# Fitting a nanobody to an AIG2-like protein

A protein surface that mixes greasy side chains, carboxylates and exposed backbone poses a problem of balance. A binder gains by covering the nonpolar parts, but must compensate for the water it strips from the polar ones. Here that surface belongs to a gamma-glutamylcyclotransferase AIG2-like domain-containing protein from Pseudomonadota, and the binder is a 120-residue nanobody.

Target sequence: MSDKTEYLFSYGTLQDKVVQLANFGRELSGSADAMLGYEQSWVEITDPEVLATSGKTHHPILRPGSDSSVPIPGMVFQITPEELAAADSYEVSDYKRVSVVLQSGIEAWVYVSV

Starting nanobody: EVQLVESGGGLVQPGGSLRLSCAASGFTSSKYADHWVRQAPGKGLEWIGRIDSDGSTNYAPSLKSLVTISRDNSKNTLYLQMNSLRAEDTATYYCVRSYKEDIDIFFLHWGQGTTVTVSS

In silico complex, binder last:
């Protein structure tokens, strides 16, 4: 057991309490924040069942941007190193985890496009 | 049409065991995880655990020794085995299938629920 806190930034669905429960088995503690120097782009959803159940045709993804990029709003959550390792263990290869300094000055992890 | 249909609920005595089933249909994605979630009367949702597409499982720590989640891919059916049942296990049990691109792009489809009552 670690007593360290990791910070995980979410710009997407992890902000929903039900999604937090499904991923972590608990509601997460977090605060509003924003990610700098990245741009949001959109990926087409092609799986027919995801299209039907989500009602969406695209979902967001982050890629490196510029210093003129608009801040990406979201939430920074406090998680354990064990929870972070578990999140890594089932991520698909199209995404990587990077460390960023948020608008607040907090250093946090975020999953972005490879 | 995408559907999840739970079954196997009912009245069971304390100390007993019960296996719930969840039949999935209309799903074609290979990138999913299946979860069991329950809601006791007058309480919030409680996550029980999940099984990932590769068969790996993860459970709520408080339930880890009491439950087992499995899936039969040939029948597209999810199972929740519950042992040593107690009155506090009385709840409506839902199966949930998630489609996940990453931790933060996560969609959920819920079943209708099946009710388990643990009573002597």
């Amino acid at each position: 057991m670690s007593d360290k806190t990791e910070y995980l930034f979410s710009y997407g669905t992890l902000q929903d309490k039900v999604v937090q429960l499904a991923n972590f088995g608990r509601e997460l503690s977090g605060s509003a924040d924003a990610m700098l120097g990245y741009e949001q782009s959109w990926v087409e959803i092609t799986d027919p069942e995801v299209l039907a159940t989500s009602g969406k045709t695209h979902h967001p993804i982050l890629r490196p941007g510029s210093d003129s990029s608009v801040p990406i709003p979201g939430m920074v959550f406090q998680i354990t190193p064990e929870e972070l390792a578990a999140a890594d263990s089932y991520e698909v290869s199209d995404y990587k985890r990077v460390s960023v300094v948020l608008q607040s000055g907090i250093e946090a992890w975020v999953y972005v496009s490879v | 049409e995408v559907q999840l249909v739970e079954s196997g609920g009912g009245l069971v005595q304390p100390g007993g065991s019960l296996r719930l089933s969840c039949a999935a249909s209309g799903f074609t994605s290979s990138k999913y995880a299946d979860h069991w979630v329950r809601q006791a009367p007058g309480k919030g949702l409680e996550w029980i655990g999940r099984i990932d597409s590769d068969g790996s499982t993860n459970y709520a720590p408080s339930l880890k020794s009491l439950v087992t989640i499995s899936r039969d891919n040939s029948k597209n059916t999810l199972y929740l085995q519950m042992n040593s049942l107690r009155a506090e296990d009385t709840a409506t049990y839902y199966c949930v299938r998630s489609y996940k691109e990453d931790i933060d792009i996560f969609f959920l489809h819920w079943g209708q629920g099946t009710t388990v009552t643990v009573s002597s």

Nothing here is measured experimentally: structures and binding effects alike are computational predictions. Numbering is sequential along each chain and follows no antibody scheme. All mutations are in the binder, and each step modifies the running best. At first this is the starting nanobody, which has no reliably predicted position on the target.

1. For the S29Y + Y99W + D104Y + F106W variant, the predicted strength of binding shrinks. The mutations add aromatic bulk to the first and third binding loops, CDR1 and CDR3. Large rings can bury much surface, but no dependable pose emerges, so contacts cannot explain the loss.

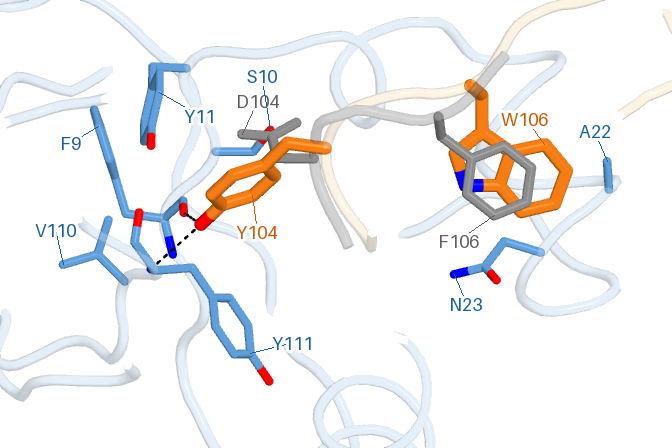
D104Y + F106W near target S10, Y11, N23 and Y111, with old side chains gray, new ones orange and target residues blue. Throughout, dashed lines are the polar contacts of just the one model drawn; the text counts only contacts that most of the models share.

2. Variant R50F + Y99L behaves as a compromised binder in the prediction. CDR2 trades a positive charge for a ring, and CDR3 trades a phenol for a branched hydrocarbon. The greasier binder still cannot be placed with confidence.

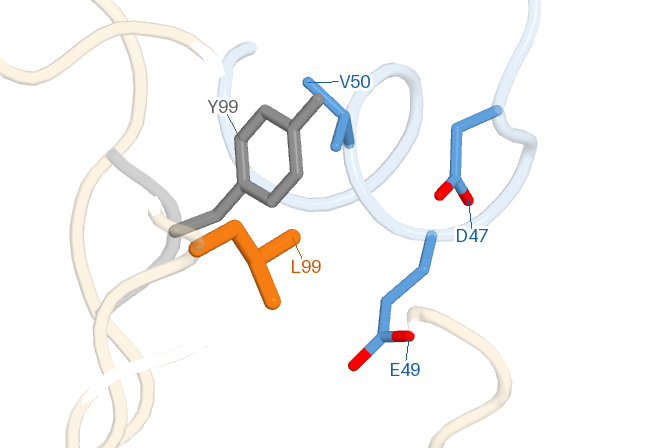
Y99L with target D47, E49 and V50.

3. Once K100D + I103V + F107L is introduced, the binder is expected to hold the target more loosely. CDR3 undergoes a charge reversal and the trimming of two hydrophobic side chains. Their partners on the target are uncertain before and after.

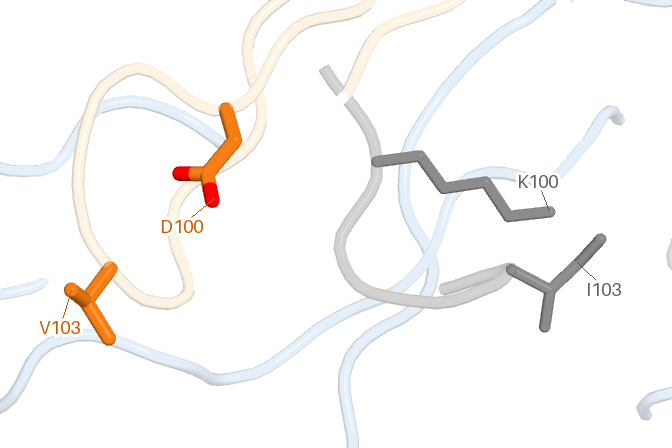
I103V + K100D, with the old binder overlaid on the new pose and no target residue near enough to draw.

4. Computationally, the binder carrying S29Y + R50I + Y99L + D104H binds unfavorably compared with the running best. These mutations touch all three loops, adding a ring to CDR1 and removing charges from CDR2 and CDR3, without settling the pose.

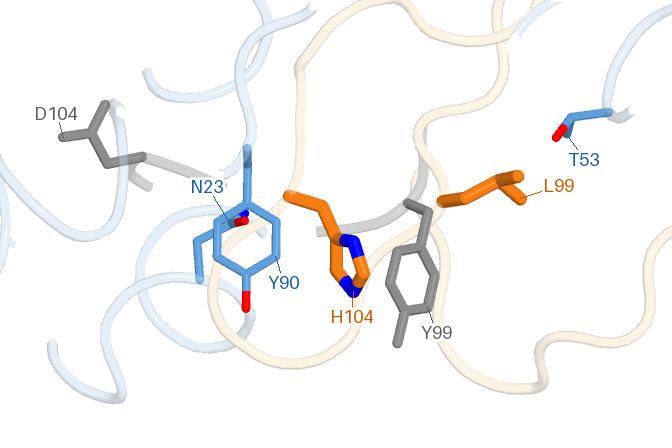
D104H + Y99L with target N23, T53 and Y90, the old binder overlaid.

5. For the I103M + F106L variant, predicted affinity falls. Both CDR3 positions stay hydrophobic, one becoming more flexible and the other losing its ring. The geometry is too uncertain to say which change matters.

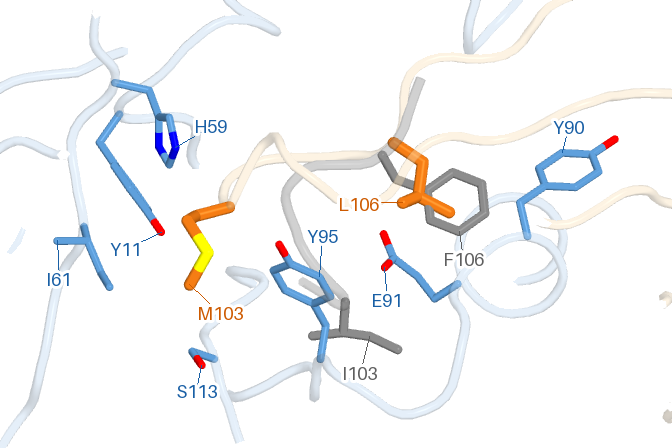
I103M + F106L with target Y11, H59, Y90 and Y95, the old binder overlaid.

6. Variant R50Y + E101L + D104H + H109N is modelled as a poorer binder. CDR2 loses its arginine, while CDR3 sheds two carboxylates and gains an amide near its end. No trustworthy interface results.

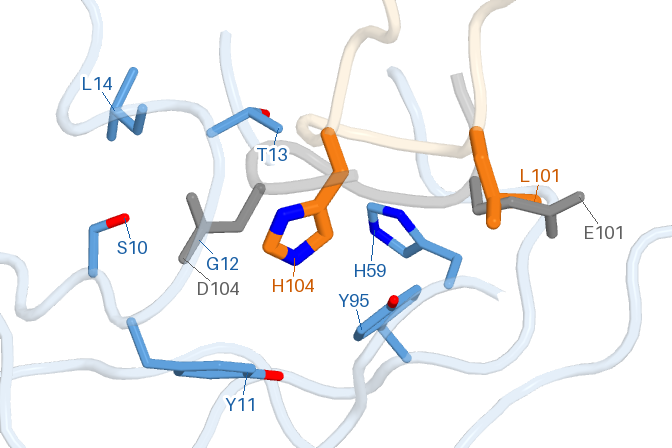
D104H + E101L with target T13, L14, H59 and Y95.

7. With F27H + Y99V + K100L + D102R in place, the binder is predicted to bind more loosely. A CDR1 ring becomes more polar, and CDR3 loses a ring and an acid as its positive charge moves two positions along. The pose remains unresolved.

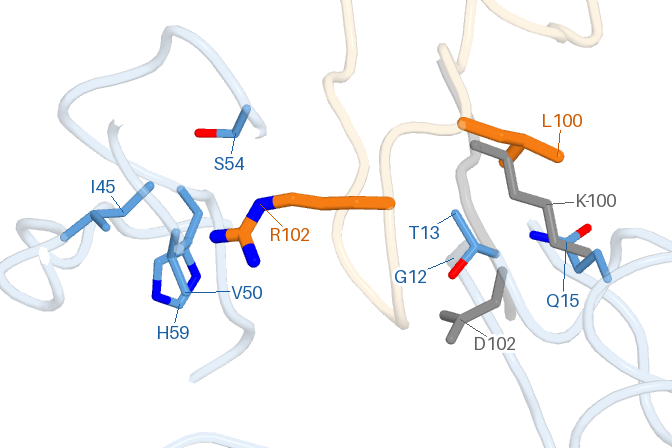
D102R + K100L with target T13, I45, V50 and H59, the old binder overlaid.

8. Computationally, D102V + D104M + I105N + F106N compares unfavorably with the running best. It inverts the polarity of this CDR3 stretch, turning acids into hydrophobes and hydrophobes into amides. There are no reliable contacts to interpret.

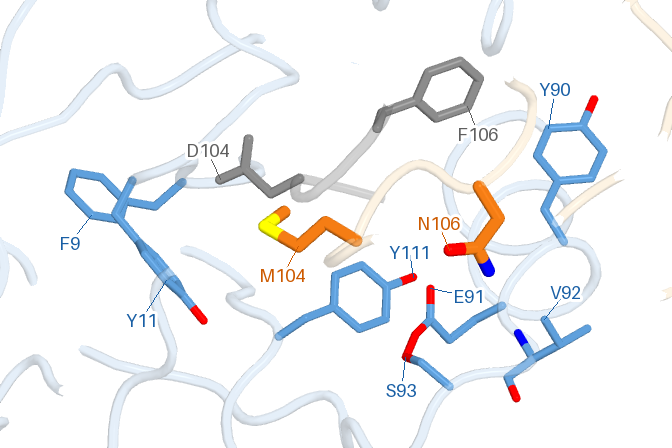
D104M + F106N with target Y11, Y90, E91 and Y111.

9. For the D52A + D104R + F107G variant, the computed strength of binding declines. CDR2 loses an acid, while CDR3 reverses a charge and exchanges a ring for glycine. Glycine can loosen a loop, but without a credible pose that explanation is conjecture.

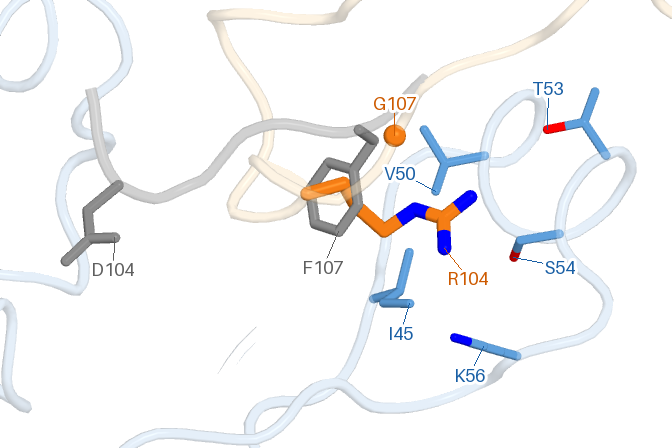
D104R + F107G with target I45, V50, T53 and K56, the old binder overlaid.

10. Variant E101R + D104S + F107T behaves as a weaker binder in the model. A more positive CDR3 might seem suited to an acidic target, yet it finds no convincing placement. The starting nanobody remains the running best.

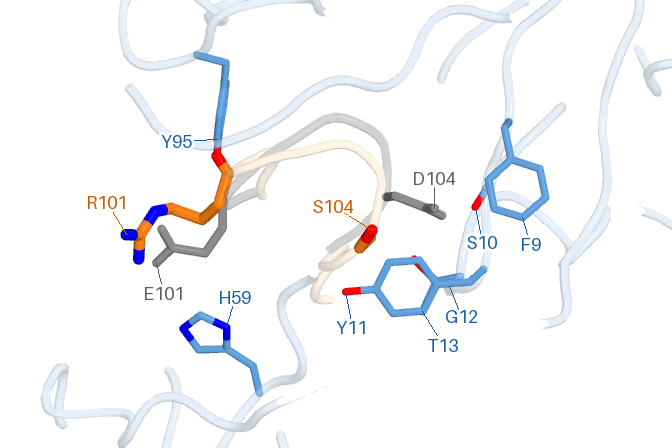
D104S + E101R with target S10, T13, H59 and Y95.

11. Once K100R + E101V + F106Y is introduced, the binder is predicted to bind far more tightly, and all three CDR3 mutations are carried forward. A well-defined pose now appears. Binder R100 hydrogen-bonds to target N23 and lies against Y90, while V101 rests on target H59 and Y95. Binder Y106 meets target T13, K56 and H59, hydrogen-bonding to the histidine. Valine plausibly suits its aromatic neighbors better than a carboxylate does, and the arginine and tyrosine offer extra hydrogen-bonding groups, but their separate contributions are unknown.

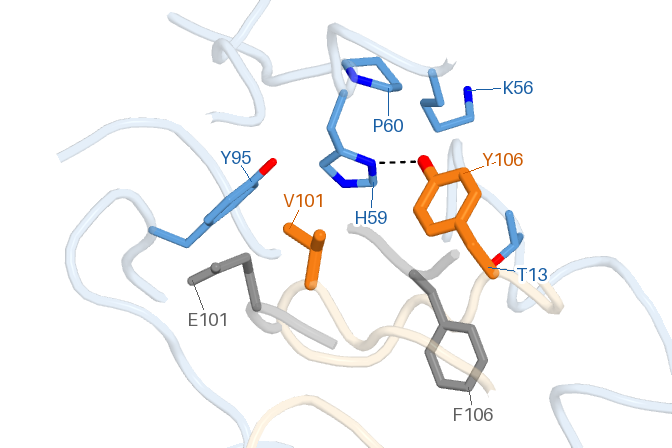
F106Y + E101V with target T13, K56, H59 and Y95, the old binder overlaid.

12. Computationally, the binder carrying R100K + Y106F binds less well than the running best. This double reversion keeps only V101 from the previous step. K100 still touches target Y90 but lacks the bond to N23. F106 leaves target H59 for V19, A22 and N23, with its backbone bonding to T13. As the pose shifts, binder Y32 loses target D47, E49 and V50, and new contacts such as binder Y99 with target T53 apparently fail to compensate. R100 and Y106 therefore help as a pair, perhaps by fixing the loop's orientation, and both stay.

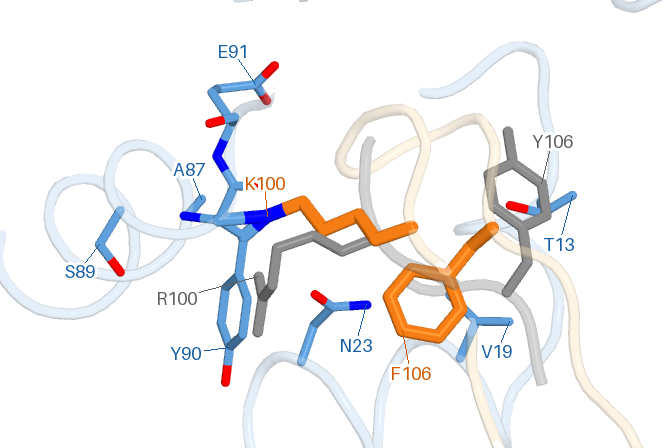
Y106F + R100K with target T13, V19, N23 and Y90, the old binder overlaid.

13. For the K31R + D102S variant, the predicted strength of binding grows. In CDR1, K31 has no lasting contact, whereas R31 reaches target V92. In CDR3, D102 only grazes target Y90, E91, V92, Y95 and Y111, whereas S102 settles against Y95. Removing a carboxylate near target E91 may relieve repulsion, though the arginine could also account for the gain. Both mutations are kept.

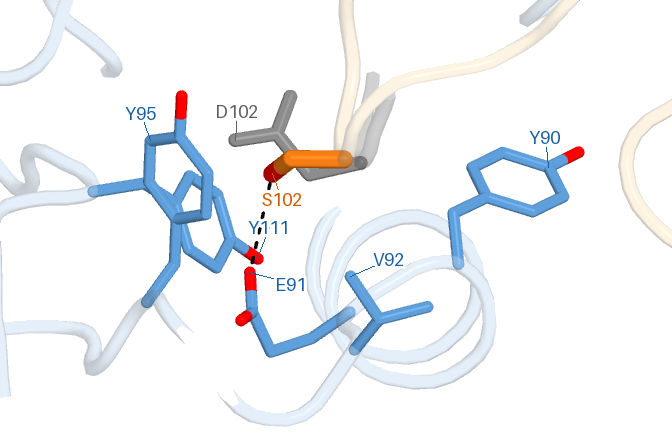
D102S with target Y90, E91, V92, Y95 and Y111.

14. Variant Y99W + F107I behaves as a severely compromised binder in the prediction and is dropped. In CDR3, Y99 lies against target I45, D47 and V50, but the larger W99 sits on E49, V50 and T53. Binder F107 covers target V18, whereas I107 meets S54. The binder moves, breaking the bond from its Y32 to target D47 and the contact of its V2 with E49. The original rings probably fit this pose better, although neither mutation is tested alone.

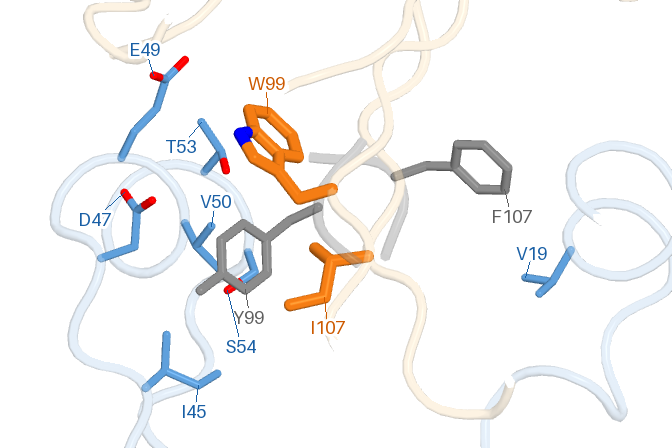
Y99W + F107I with target I45, D47, V50, T53 and S54.

15. With R31E + D104E in place, the binder is expected to bind far more loosely, so the running best stands. E31 gives up the CDR1 contact with target V92. In CDR3, D104 hydrogen-bonds to target H59 and the backbone of T13 and L14. E104, one methylene longer, bonds instead to target S10 and the backbone of Y11, G12 and T13. Despite these new bonds, the pose shifts and binder Y32 loses target D47. The extra length may put the loop out of register, or E31 may be repelled by target E91.

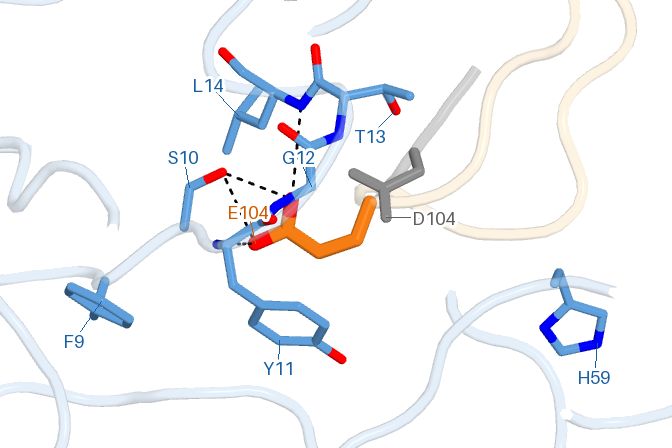
D104E with target S10, Y11, G12, T13, L14 and H59.

16. Computationally, the binder carrying T28Q + R97D + Y99P + R100K binds far less favorably than the running best and is discarded. No reliable pose survives. Beforehand, T28 in CDR1 merely brushes target E49, but the CDR3 residues are all engaged: R97 in a salt bridge with target E49, Y99 on I45, D47 and V50, and R100 with N23 and Y90. Charge repulsion and a backbone constrained by proline are both plausible causes.

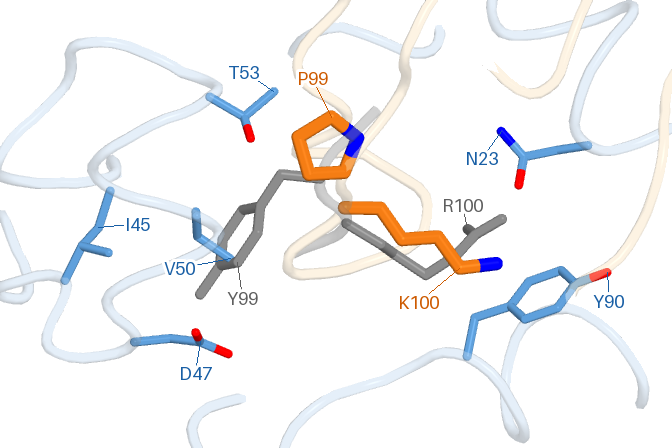
Y99P + R100K with target N23, I45, D47, V50 and Y90.

17. For the A33W + S56N + N58I + I103L variant, predicted affinity rises, and all four mutations are kept. In CDR1, A33 has no steady partner, while W33 spans target A22, N23 and Y90. In CDR3, L103 retains target L14 and A87 and its own backbone bond to N23, trading Y111 for packing against N23, F24 and Y90. In CDR2, position 56 stays uninvolved, and I58 only skims target L21 through G25, where N58 has no stable contact. Binder F27, W47 and R50 gain target E49, V18 and A22, respectively. The broader packing seems to outweigh the loss of the R97 salt bridge and some Y32 contacts, though no single mutation can be credited.

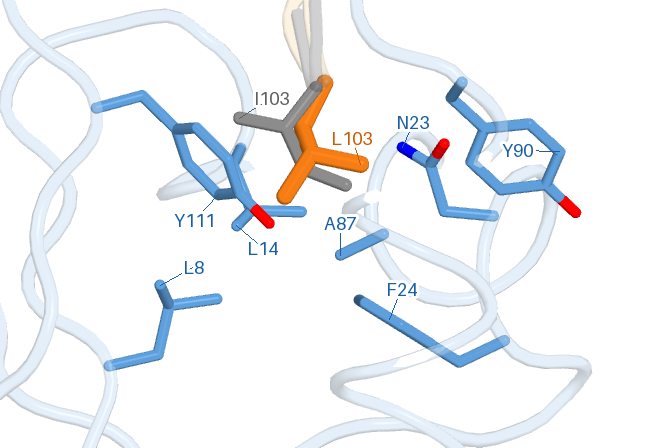
I103L with target L14, N23, F24, A87 and Y90.

The design from step 17 is the best overall and is predicted to bind far better than the start, through a confidently modelled interface. It carries K31R + A33W + S56N + N58I + K100R + E101V + D102S + I103L + F106Y.

Final sequence: EVQLVESGGGLVQPGGSLRLSCAASGFTSSRYWDHWVRQAPGKGLEWIGRIDSDGNTIYAPSLKSLVTISRDNSKNTLYLQMNSLRAEDTATYYCVRSYRVSLDIYFLHWGQGTTVTVSS

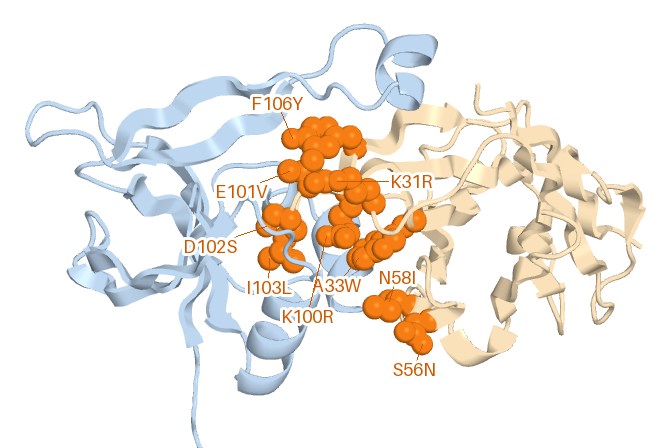
The whole final complex, with the target pale blue, the binder pale orange and side chains that differ from the start as orange spheres.

The predictions favor a binder whose CDR3 interleaves hydrophobic packing with well-placed polar groups. Aliphatic side chains suit position 101, against target H59 and Y95, and position 103, among target L14, F24, A87 and Y90. Rings suit the flanks, with binder Y99 on target I45 and V50, Y106 on T13, I45 and H59, and F107 on V18. Among the polar residues in the final model, R100 bonds to the backbone of target Y90, the small, neutral S102 to E91, and the short carboxylate of D104 to the backbone of T13 and L14.

Around that loop, the predictions favor binder R31 on target V92, Y32 bonded to D47, a broad ring at position 33, and R50 bonded to target A22 and Y90. Framework W47 adds packing on target V18, L21 and A22.

They disfavor replacing the binder's Y99, D104 or F107: every variant that does so fares worse, although always alongside other mutations. Variants with acids at binder positions 31 or 97 also fare poorly. Neither added bulk nor added positive charge is sufficient in itself, and even conservative swaps deserve caution, since side-chain length and shape appear to decide where this nanobody sits.